The starting design is an antibody Fv that sits against the largely helical C-terminal part of excinuclease ABC subunit C from the Bacteroidota/Chlorobiota group. Every structure here is modelled, and each effect on binding is a computed judgement of the interface, not a measurement.

Target sequence: MAHSVYILQSEENGRYCVGRSQNPERRVEHHNSTSTGFTARCRPWRLVFQQEFSTKDEAIQAEKLLKGWKSRKMTRYVVEGTIDLEERIGDT

Starting design: VH: EVQLQESGPSLVKPSQTLSLTCSVTGVPAAYLRGNWIRKFPGNKFEYMGYINEAGTTNYNPSLKSRISFTRDTSKNQFYLKLNSVTTEDTATYYCAIAAPRIWGAGTTVTVSS VL: DVVMTQSPVSLPVSLGDQASISCRSSQSLLRSNGNTYLHWFLQKPGQSPKLLIYKVSNRFSGVPDRFSGSGSGTDFTFKISRVEAEDLGVYFCFQRSGGTYTFGGGTKLEIK

The predicted pose of the binder on its target:
């Protein structure tokens, strides 16, 4: 079973949204149609990155790492492939 | 536009120390895990080890007695030293980042008398 | 410590064929956390290696679904369901265990 971390980018202001899903493509449709709050104010969103993890726990750790940086620059490095999330979360 | 470029001597004599530099552009080296890998004649790769974003090193046990990695984040560079080289250390040397997915072009080092 | 044995050394194919590459490790790659850090790379002539499959069976972002990986323990398989010209090159398995990384000897995928 695939567990993916994904990153969306707002076409309105370039901000990122980070999440986890088994189906990132469906999640971007949700963000663009039925989401509320911050996510809705930044529509439309584009899927700019996804990475599959073997376990849900790894995907949770990777999502937490991304969100914990609170840095558009660090998120961009992940989108561009400069930083690898699995390498950063290590072997635990 | 992240780029890695290896530099150093192309010829080293046996028993000498090989010193290589990996210059990084497009991202601060302080954020990176720098990997060193070499490819022998005949398409055989050997992973040499890494230096991570905290400066902690991890070396291939087969090389641990002869190898050291350092970095200078102000110069945006990673360094490799390999002591007491022999002709069996003749290889193309690569630095790499991101698991590693992003590799330098490599620099070929020949060890010969 | 871990020796990776990869076969075949050369794999001649016609375009559209299936291709299958085997990699065997000298000891189990199953870690105590339940993960197996076994990856597959492709190196085309004049290029640096590119990651295709990570942790046995996960395709990296942008990798076509004709590429797949499987296996467990000590025995691993990489498959291409229909070989295309852009798939030619040398394939390597790669493992990470205990902070050491080991490559297989490579498989050259080439036209018959």
């Amino acid at each position: 079973m695939a567990h993916s971390v994904y990153i969306l980018q707002s076409e309105e202001n370039g901000r990122y949204c980070v999440g986890r899903s088994q189906n990132p493509e469906r999640r971007v449709e949700h963000h663009n149609s039925t989401s509320t709050g911050f996510t809705a104010r930044c529509r439309p969103w584009r899927l700019v990155f996804q990475q599959e993890f073997s376990t849900k726990d790894e995907a949770i750790q990777a999502e937490k790492l991304l969100k914990g940086w609170k840095s558009r620059k660090m998120t961009r490095y992940v989108v561009e492939g400069t930083i690898d999330l699995e390498e950063r979360i290590g072997d635990t | 536009e992240v780029q890695l470029q290896e530099s150093g001597p192309s010829l080293v004599k046996p028993s000498q120390t090989l010193s290589l530099t990996c210059s990084v552009t497009g991202v601060p080296a302080a954020y990176l895990r720098g990997n060193w890998i070499r490819k022998f004649p005949g398409n055989k790769f050997e992973y040499m080890g890494y230096i991570n974003e905290a400066g902690t090193t991890n070396y291939n046990p087969s090389l641990k007695s002869r190898i050291s990695f350092t970095r200078d984040t102000s110069k945006n560079q990673f360094y490799l030293k390999l002591n007491s080289v022999t002709t069996e250390d003749t290889a193309t040397y690569y630095c790499a980042i991101a698991a590693p997915r992003i590799w330098g072009a490599g620099t070929t080092v020949t060890v010969s008398s | 410590d871990v020796v990776m044995t990869q076969s075949p050394v050369s794999l001649p194919v016609s375009l559209g064929d299936q291709a299958s590459i085997s990699c065997r490790s000298s000891q189990s790659l199953l870690r105590s956390n339940g993960n197996t850090y076994l990856h597959w790379f492709l190196q085309k002539p004049g290029q640096s290696p590119k990651l295709l499959i990570y942790k046995v069976s996960n395709r990296f972002s942008g990798v076509p679904d004709r590429f797949s990986g499987s296996g467990s323990g000590t025995d691993f398989t990489f498959k291409i369901s229909r070989v295309e010209a852009e798939d030619l090159g040398v394939y390597f398995c790669f493992q990470r265990s205990g902070g050491t990384y080991t490559f297989g000897g490579g498989t050259k995928l080439e036209i018959k």

Numbering is sequential along each chain. Binder residues are marked HC (heavy chain) or LC (light chain), and unmarked residues are the target's. HC V2, HC V27, HC Y31 and HC A98 cover a patch formed by M74, Y77 and T82. Nearby, HC R33 and HC A99 meet E87, while salt bridges join HC E53 to R88, HC R101 to D84 and LC K55 to E86. Each step modifies the incumbent, the best design so far.

The first step, LC Y101→G in CDR-L3, gives a large predicted loss and leaves no reliable pose. The tyrosine has no consistent target contact, so its role may be to support the loop or the pairing of the chains.

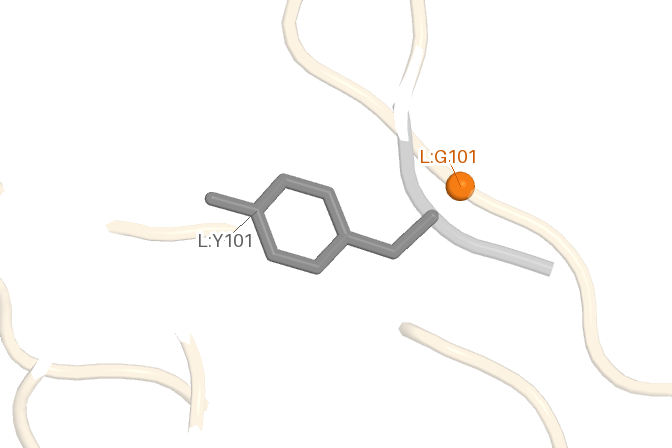
LC Y101→G laid onto the earlier pose, with the old side chain gray, the new one orange and no target residue (blue in close-ups) near enough to draw. The close-ups each come from a single predicted structure, whose polar contacts are dashed; some don't hold up in repeat predictions, and the text doesn't count them.

Combining HC V27→A with HC E53→R leaves the prediction about level. The alanine keeps Y77 but loses T82, and the arginine puts a like charge beside R88 in place of a salt bridge. HC Y31 loses its hydrogen bond to R88, although a new bridge from HC R33 to E87 may compensate. Neither replacement is kept.

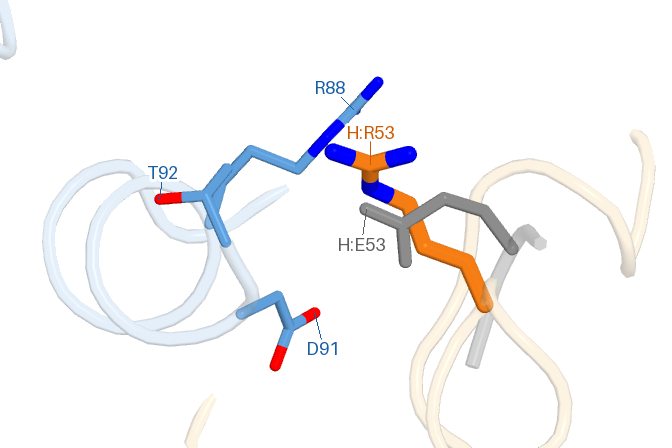
HC E53→R with R88, D91 and T92.

HC R101→L in CDR-H3 makes little predicted difference and is set aside. Arginine's bridge to D84 and hydrogen bond to the G81 backbone give way to leucine packing against Y77, T82 and I83. The pose differs, suggesting an alternative fit that offsets the lost polar contacts.

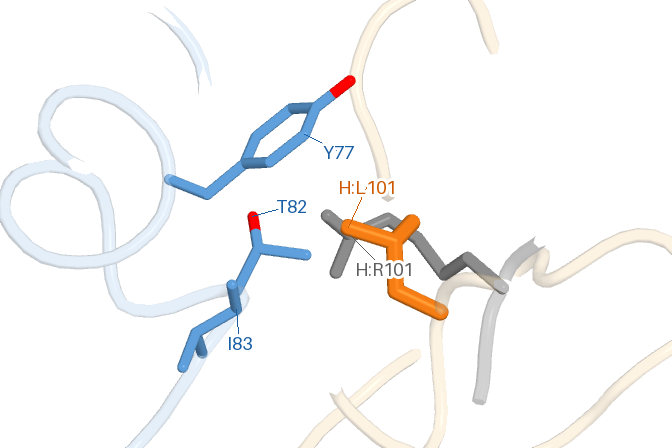
HC R101→L with Y77, T82 and I83, the old binder laid onto the new pose.

With HC L32→F in CDR-H1, the design comes out far behind in the prediction. Leucine only grazes T82 and R88, and the variant cannot be placed with confidence. The ring may be too bulky for this part of the loop.

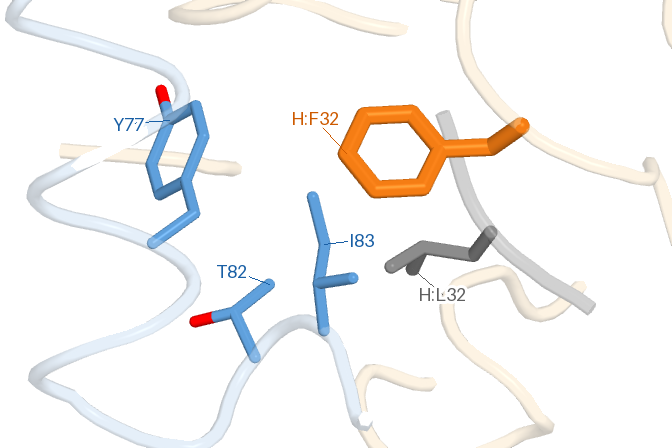
HC L32→F with Y77, T82 and I83.

Next door, HC Y31→V yields a predicted gain and becomes the incumbent. Like tyrosine, valine rests against M74 and Y77 and hydrogen-bonds to R88 through its backbone. The unchanged contacts do not explain the gain, though a compact side chain may fit more easily.

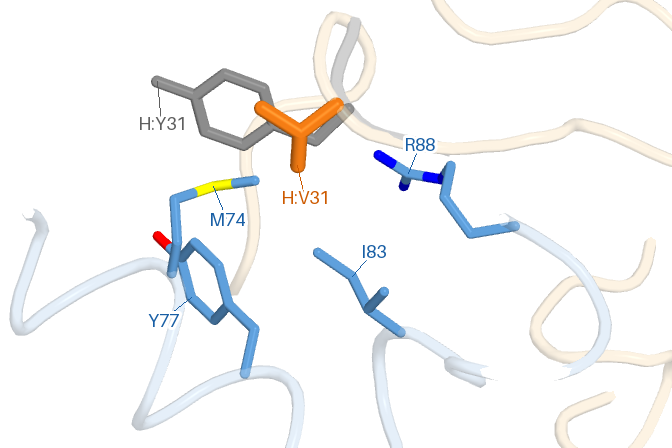
HC Y31→V with M74, Y77, I83 and R88.

For HC V27→W in the same loop, the predicted effect is strongly negative. Valine lies against Y77 and T82, whereas tryptophan leaves no dependable pose, plausibly because the space cannot hold an indole ring.

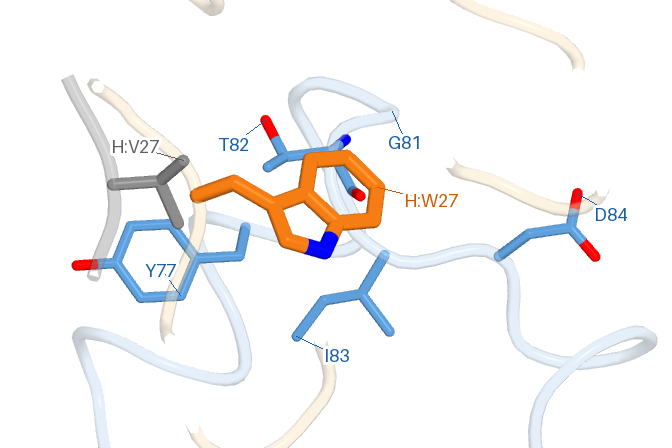
HC V27→W laid onto the earlier pose, with Y77, T82 and I83.

Together, HC A99→Y in CDR-H3 and LC N35→E in CDR-L1 produce a predicted loss. Tyrosine retains the D84 contact and the backbone hydrogen bond to E87, but loses alanine's packing against E87. The asparagine hydrogen-bonds to S54 and E58; glutamate holds only S54 and brings negative charge near E58 and E86. Either replacement could be responsible.

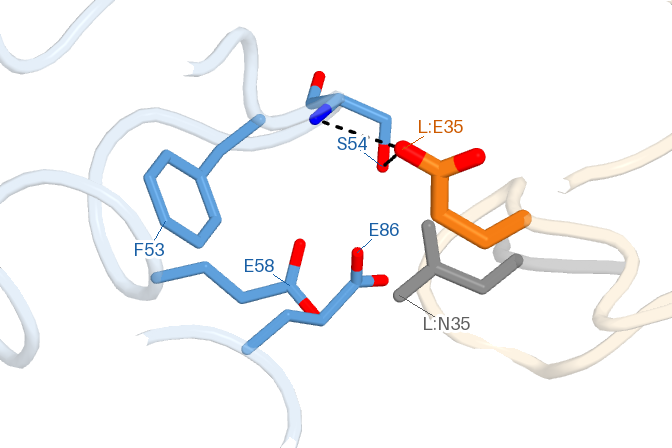
LC N35→E with S54, E58 and E86.

HC A99→D comes out behind in the prediction. Aspartate preserves alanine's contacts with D84 and E87, but both are acidic and probably repel it. Elsewhere, LC N35 switches its hydrogen bond from E58 to E86, and LC Y37 gains one to E86.

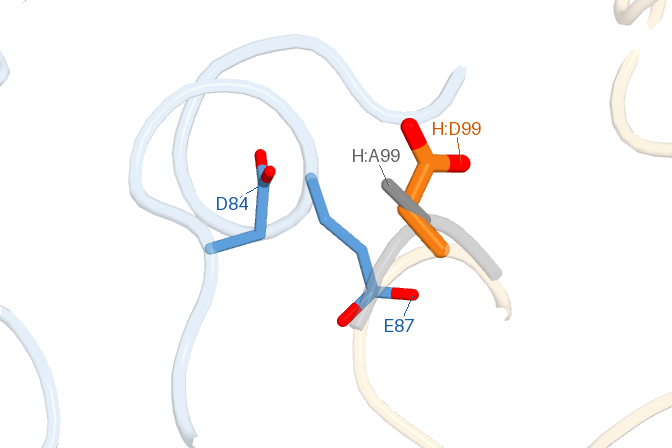
HC A99→D with D84 and E87.

Pairing HC N35→R in CDR-H1 with HC A99→Y is roughly neutral in the prediction, so the incumbent stands. Where asparagine scarcely reaches E87, arginine forms salt bridges to both E87 and D91. The tyrosine again gives up packing against E87, so a benefit and a cost may cancel, though neither is tested alone.

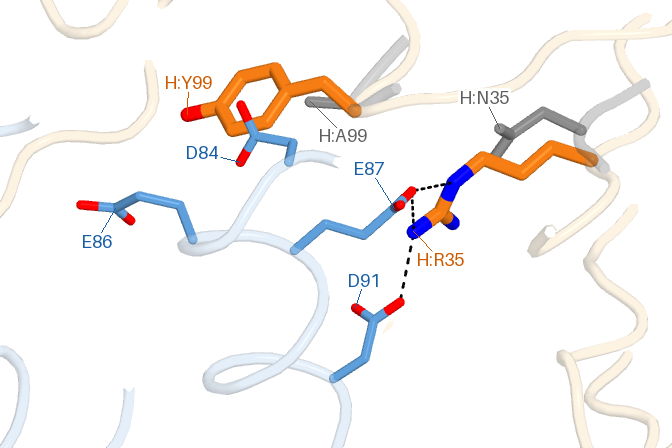
HC A99→Y and HC N35→R with D84, E86, E87 and D91.

The predicted effect of HC E53→Y in CDR-H2 is positive, and it is carried forward. The salt bridge to R88 is exchanged for aromatic packing against R88 and D91. HC V31 now reaches I83, HC N52 meets D91 and HC R33 bridges to E87, while HC V27 loses T82 and HC A99 loses its packing against E87. A broad, uncharged ring may suit this mixed-charge surface better than either glutamate or arginine.

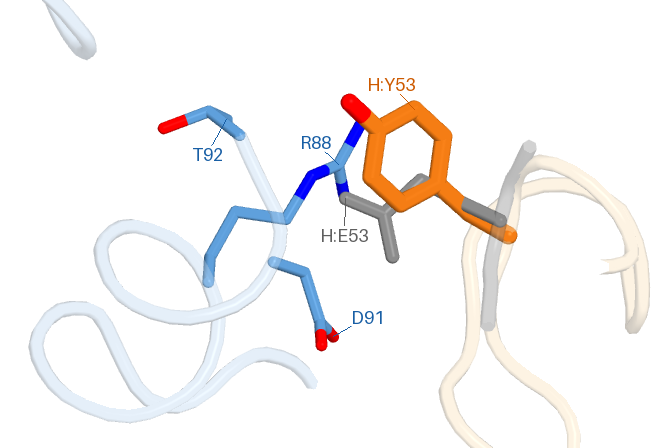
HC E53→Y with R88, D91 and T92.

HC R101→M brings a large predicted loss. Arginine touches G81 and hydrogen-bonds to its backbone; methionine's side chain cannot donate that bond and, unlike the earlier leucine, finds no lasting alternative. Contacts from HC I102 to T82, LC N35 to E58 and LC K55 to E86 are also lost or reduced, suggesting wider loosening.

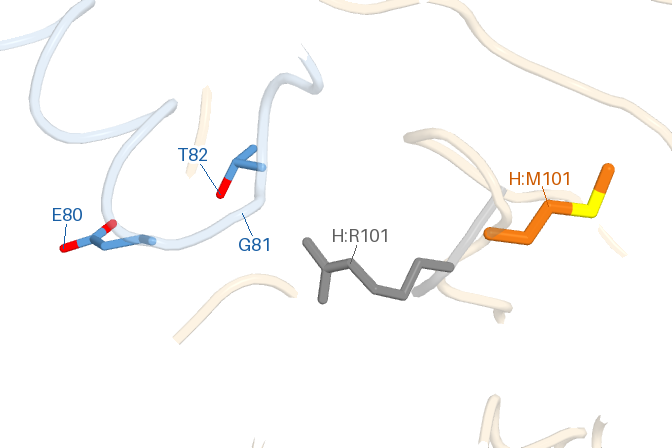
HC R101→M with E80, G81 and T82.

The design carrying HC L32→N falls behind in the prediction. Asparagine turns a glancing contact with T82 into a hydrogen bond to its backbone, but HC V31 loses Y77 and HC R33 loses its bridge to E87, despite added packing elsewhere. Taken with the phenylalanine result, this suggests that leucine helps position the loop.

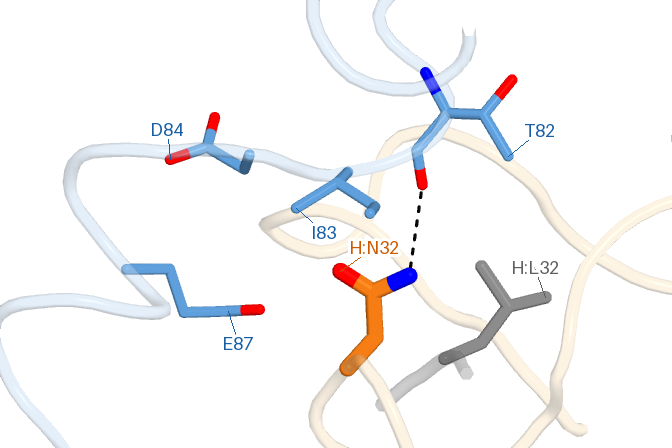
HC L32→N with T82, I83, D84 and E87.

LC N35→D together with LC G98→H in CDR-L3 comes out ahead in the prediction, and both enter the incumbent. Aspartate keeps the hydrogen bond to S54, while LC N33 takes over the one to E58. HC V27 regains T82 as HC A98 and HC I102 leave it. The aspartate lies near the like charges of E58 and E86, and neither glycine nor histidine steadily touches the target, so the contacts offer no clear explanation and neither replacement can be credited alone.

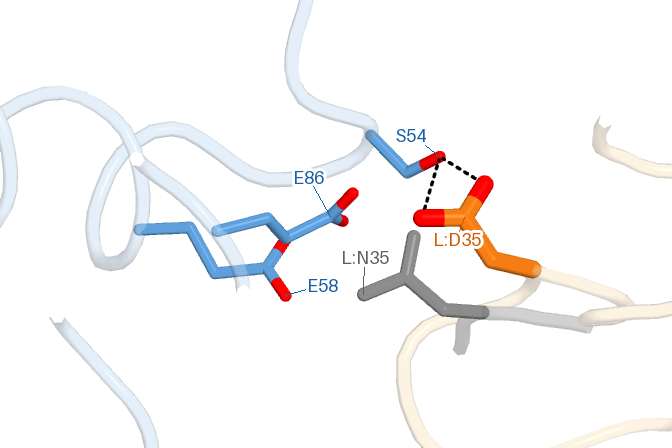
LC N35→D with S54, E58 and E86.

Introducing HC N52→D and HC R101→W causes a large predicted loss, with no trustworthy pose. Asparagine lies against D91, which might repel an aspartate, and tryptophan may be unable to reproduce arginine's bond to G81. Their effects cannot be separated.

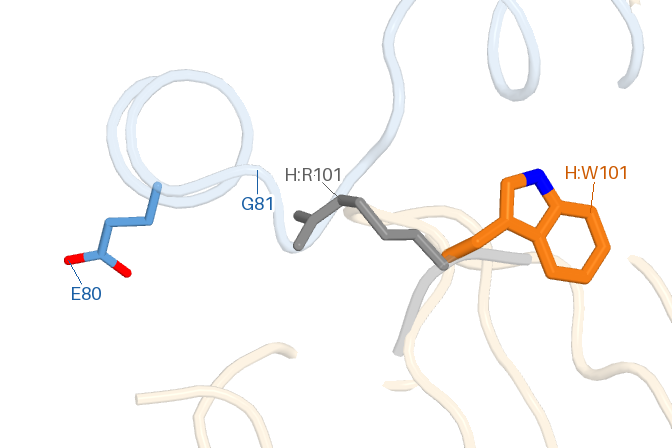
HC R101→W laid onto the earlier pose, with E80 and G81.

HC V27→W, repeated on the current incumbent, lands far behind in the prediction. Tryptophan keeps Y77 and trades T82 for M74 and I83, but the pose shifts: HC V2 loses T82, HC P28 loses Y77 and HC V31 loses M74. The ring appears to make its contacts at its neighbours' expense.

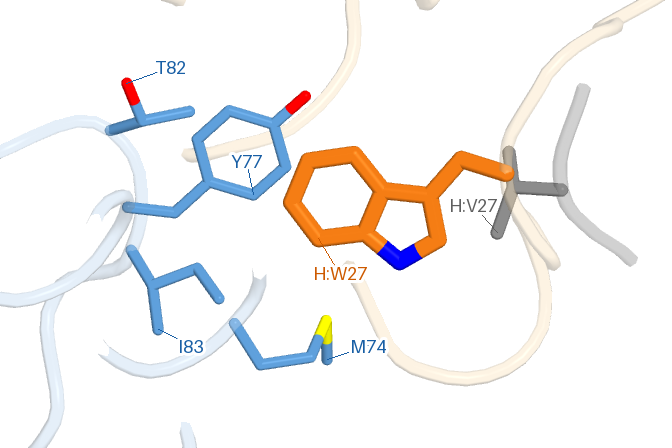
HC V27→W with M74, Y77, T82 and I83, the old binder laid onto the new pose.

HC R33→K in CDR-H1 leaves the prediction essentially unchanged and is not retained. Lysine preserves the salt bridges to E87 and D91 and packs against D91, which HC N52 and HC Y53 cease to do. Positive charge seems to matter more here than which side chain carries it.

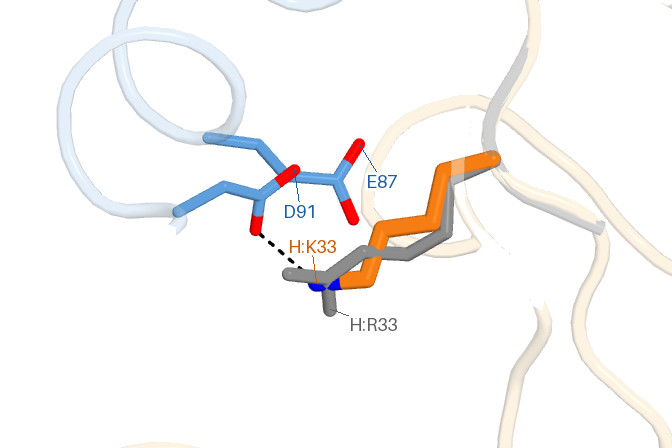
HC R33→K with E87 and D91.

The best design overall carries HC Y31→V, HC E53→Y, LC N35→D and LC G98→H. It comes out far ahead of the start in the prediction, with a confidently modelled interface.

Final design: VH: EVQLQESGPSLVKPSQTLSLTCSVTGVPAAVLRGNWIRKFPGNKFEYMGYINYAGTTNYNPSLKSRISFTRDTSKNQFYLKLNSVTTEDTATYYCAIAAPRIWGAGTTVTVSS VL: DVVMTQSPVSLPVSLGDQASISCRSSQSLLRSNGDTYLHWFLQKPGQSPKLLIYKVSNRFSGVPDRFSGSGSGTDFTFKISRVEAEDLGVYFCFQRSHGTYTFGGGTKLEIK

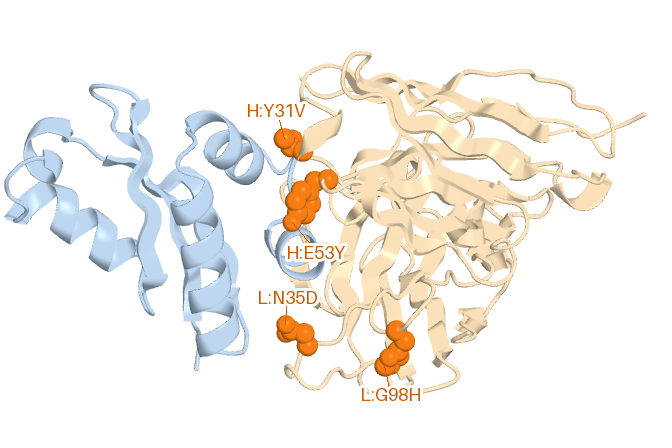
The whole final complex, with the target pale blue, the binder pale orange and side chains that differ from the start as orange spheres.

Against this target, the predictions favor compact hydrophobic side chains at HC 27 and HC 31, covering M74, Y77, T82 and I83. They favor a positive charge at HC 33 facing E87 and D91, tyrosine at HC 53 across R88 and D91, alanine at HC 99 beside D84 and E87, and, in this pose, arginine at HC 101 reaching the G81 backbone. LC N33, LC D35, LC Y37 and LC K55 supply polar contacts to S54, E58 and E86, although the aspartate is supported only alongside LC H98. The predictions argue against tryptophan at HC 27, negative charge at HC 99 and methionine at HC 101, and for keeping HC L32 and LC Y101, which appear to matter despite having little direct contact with the target.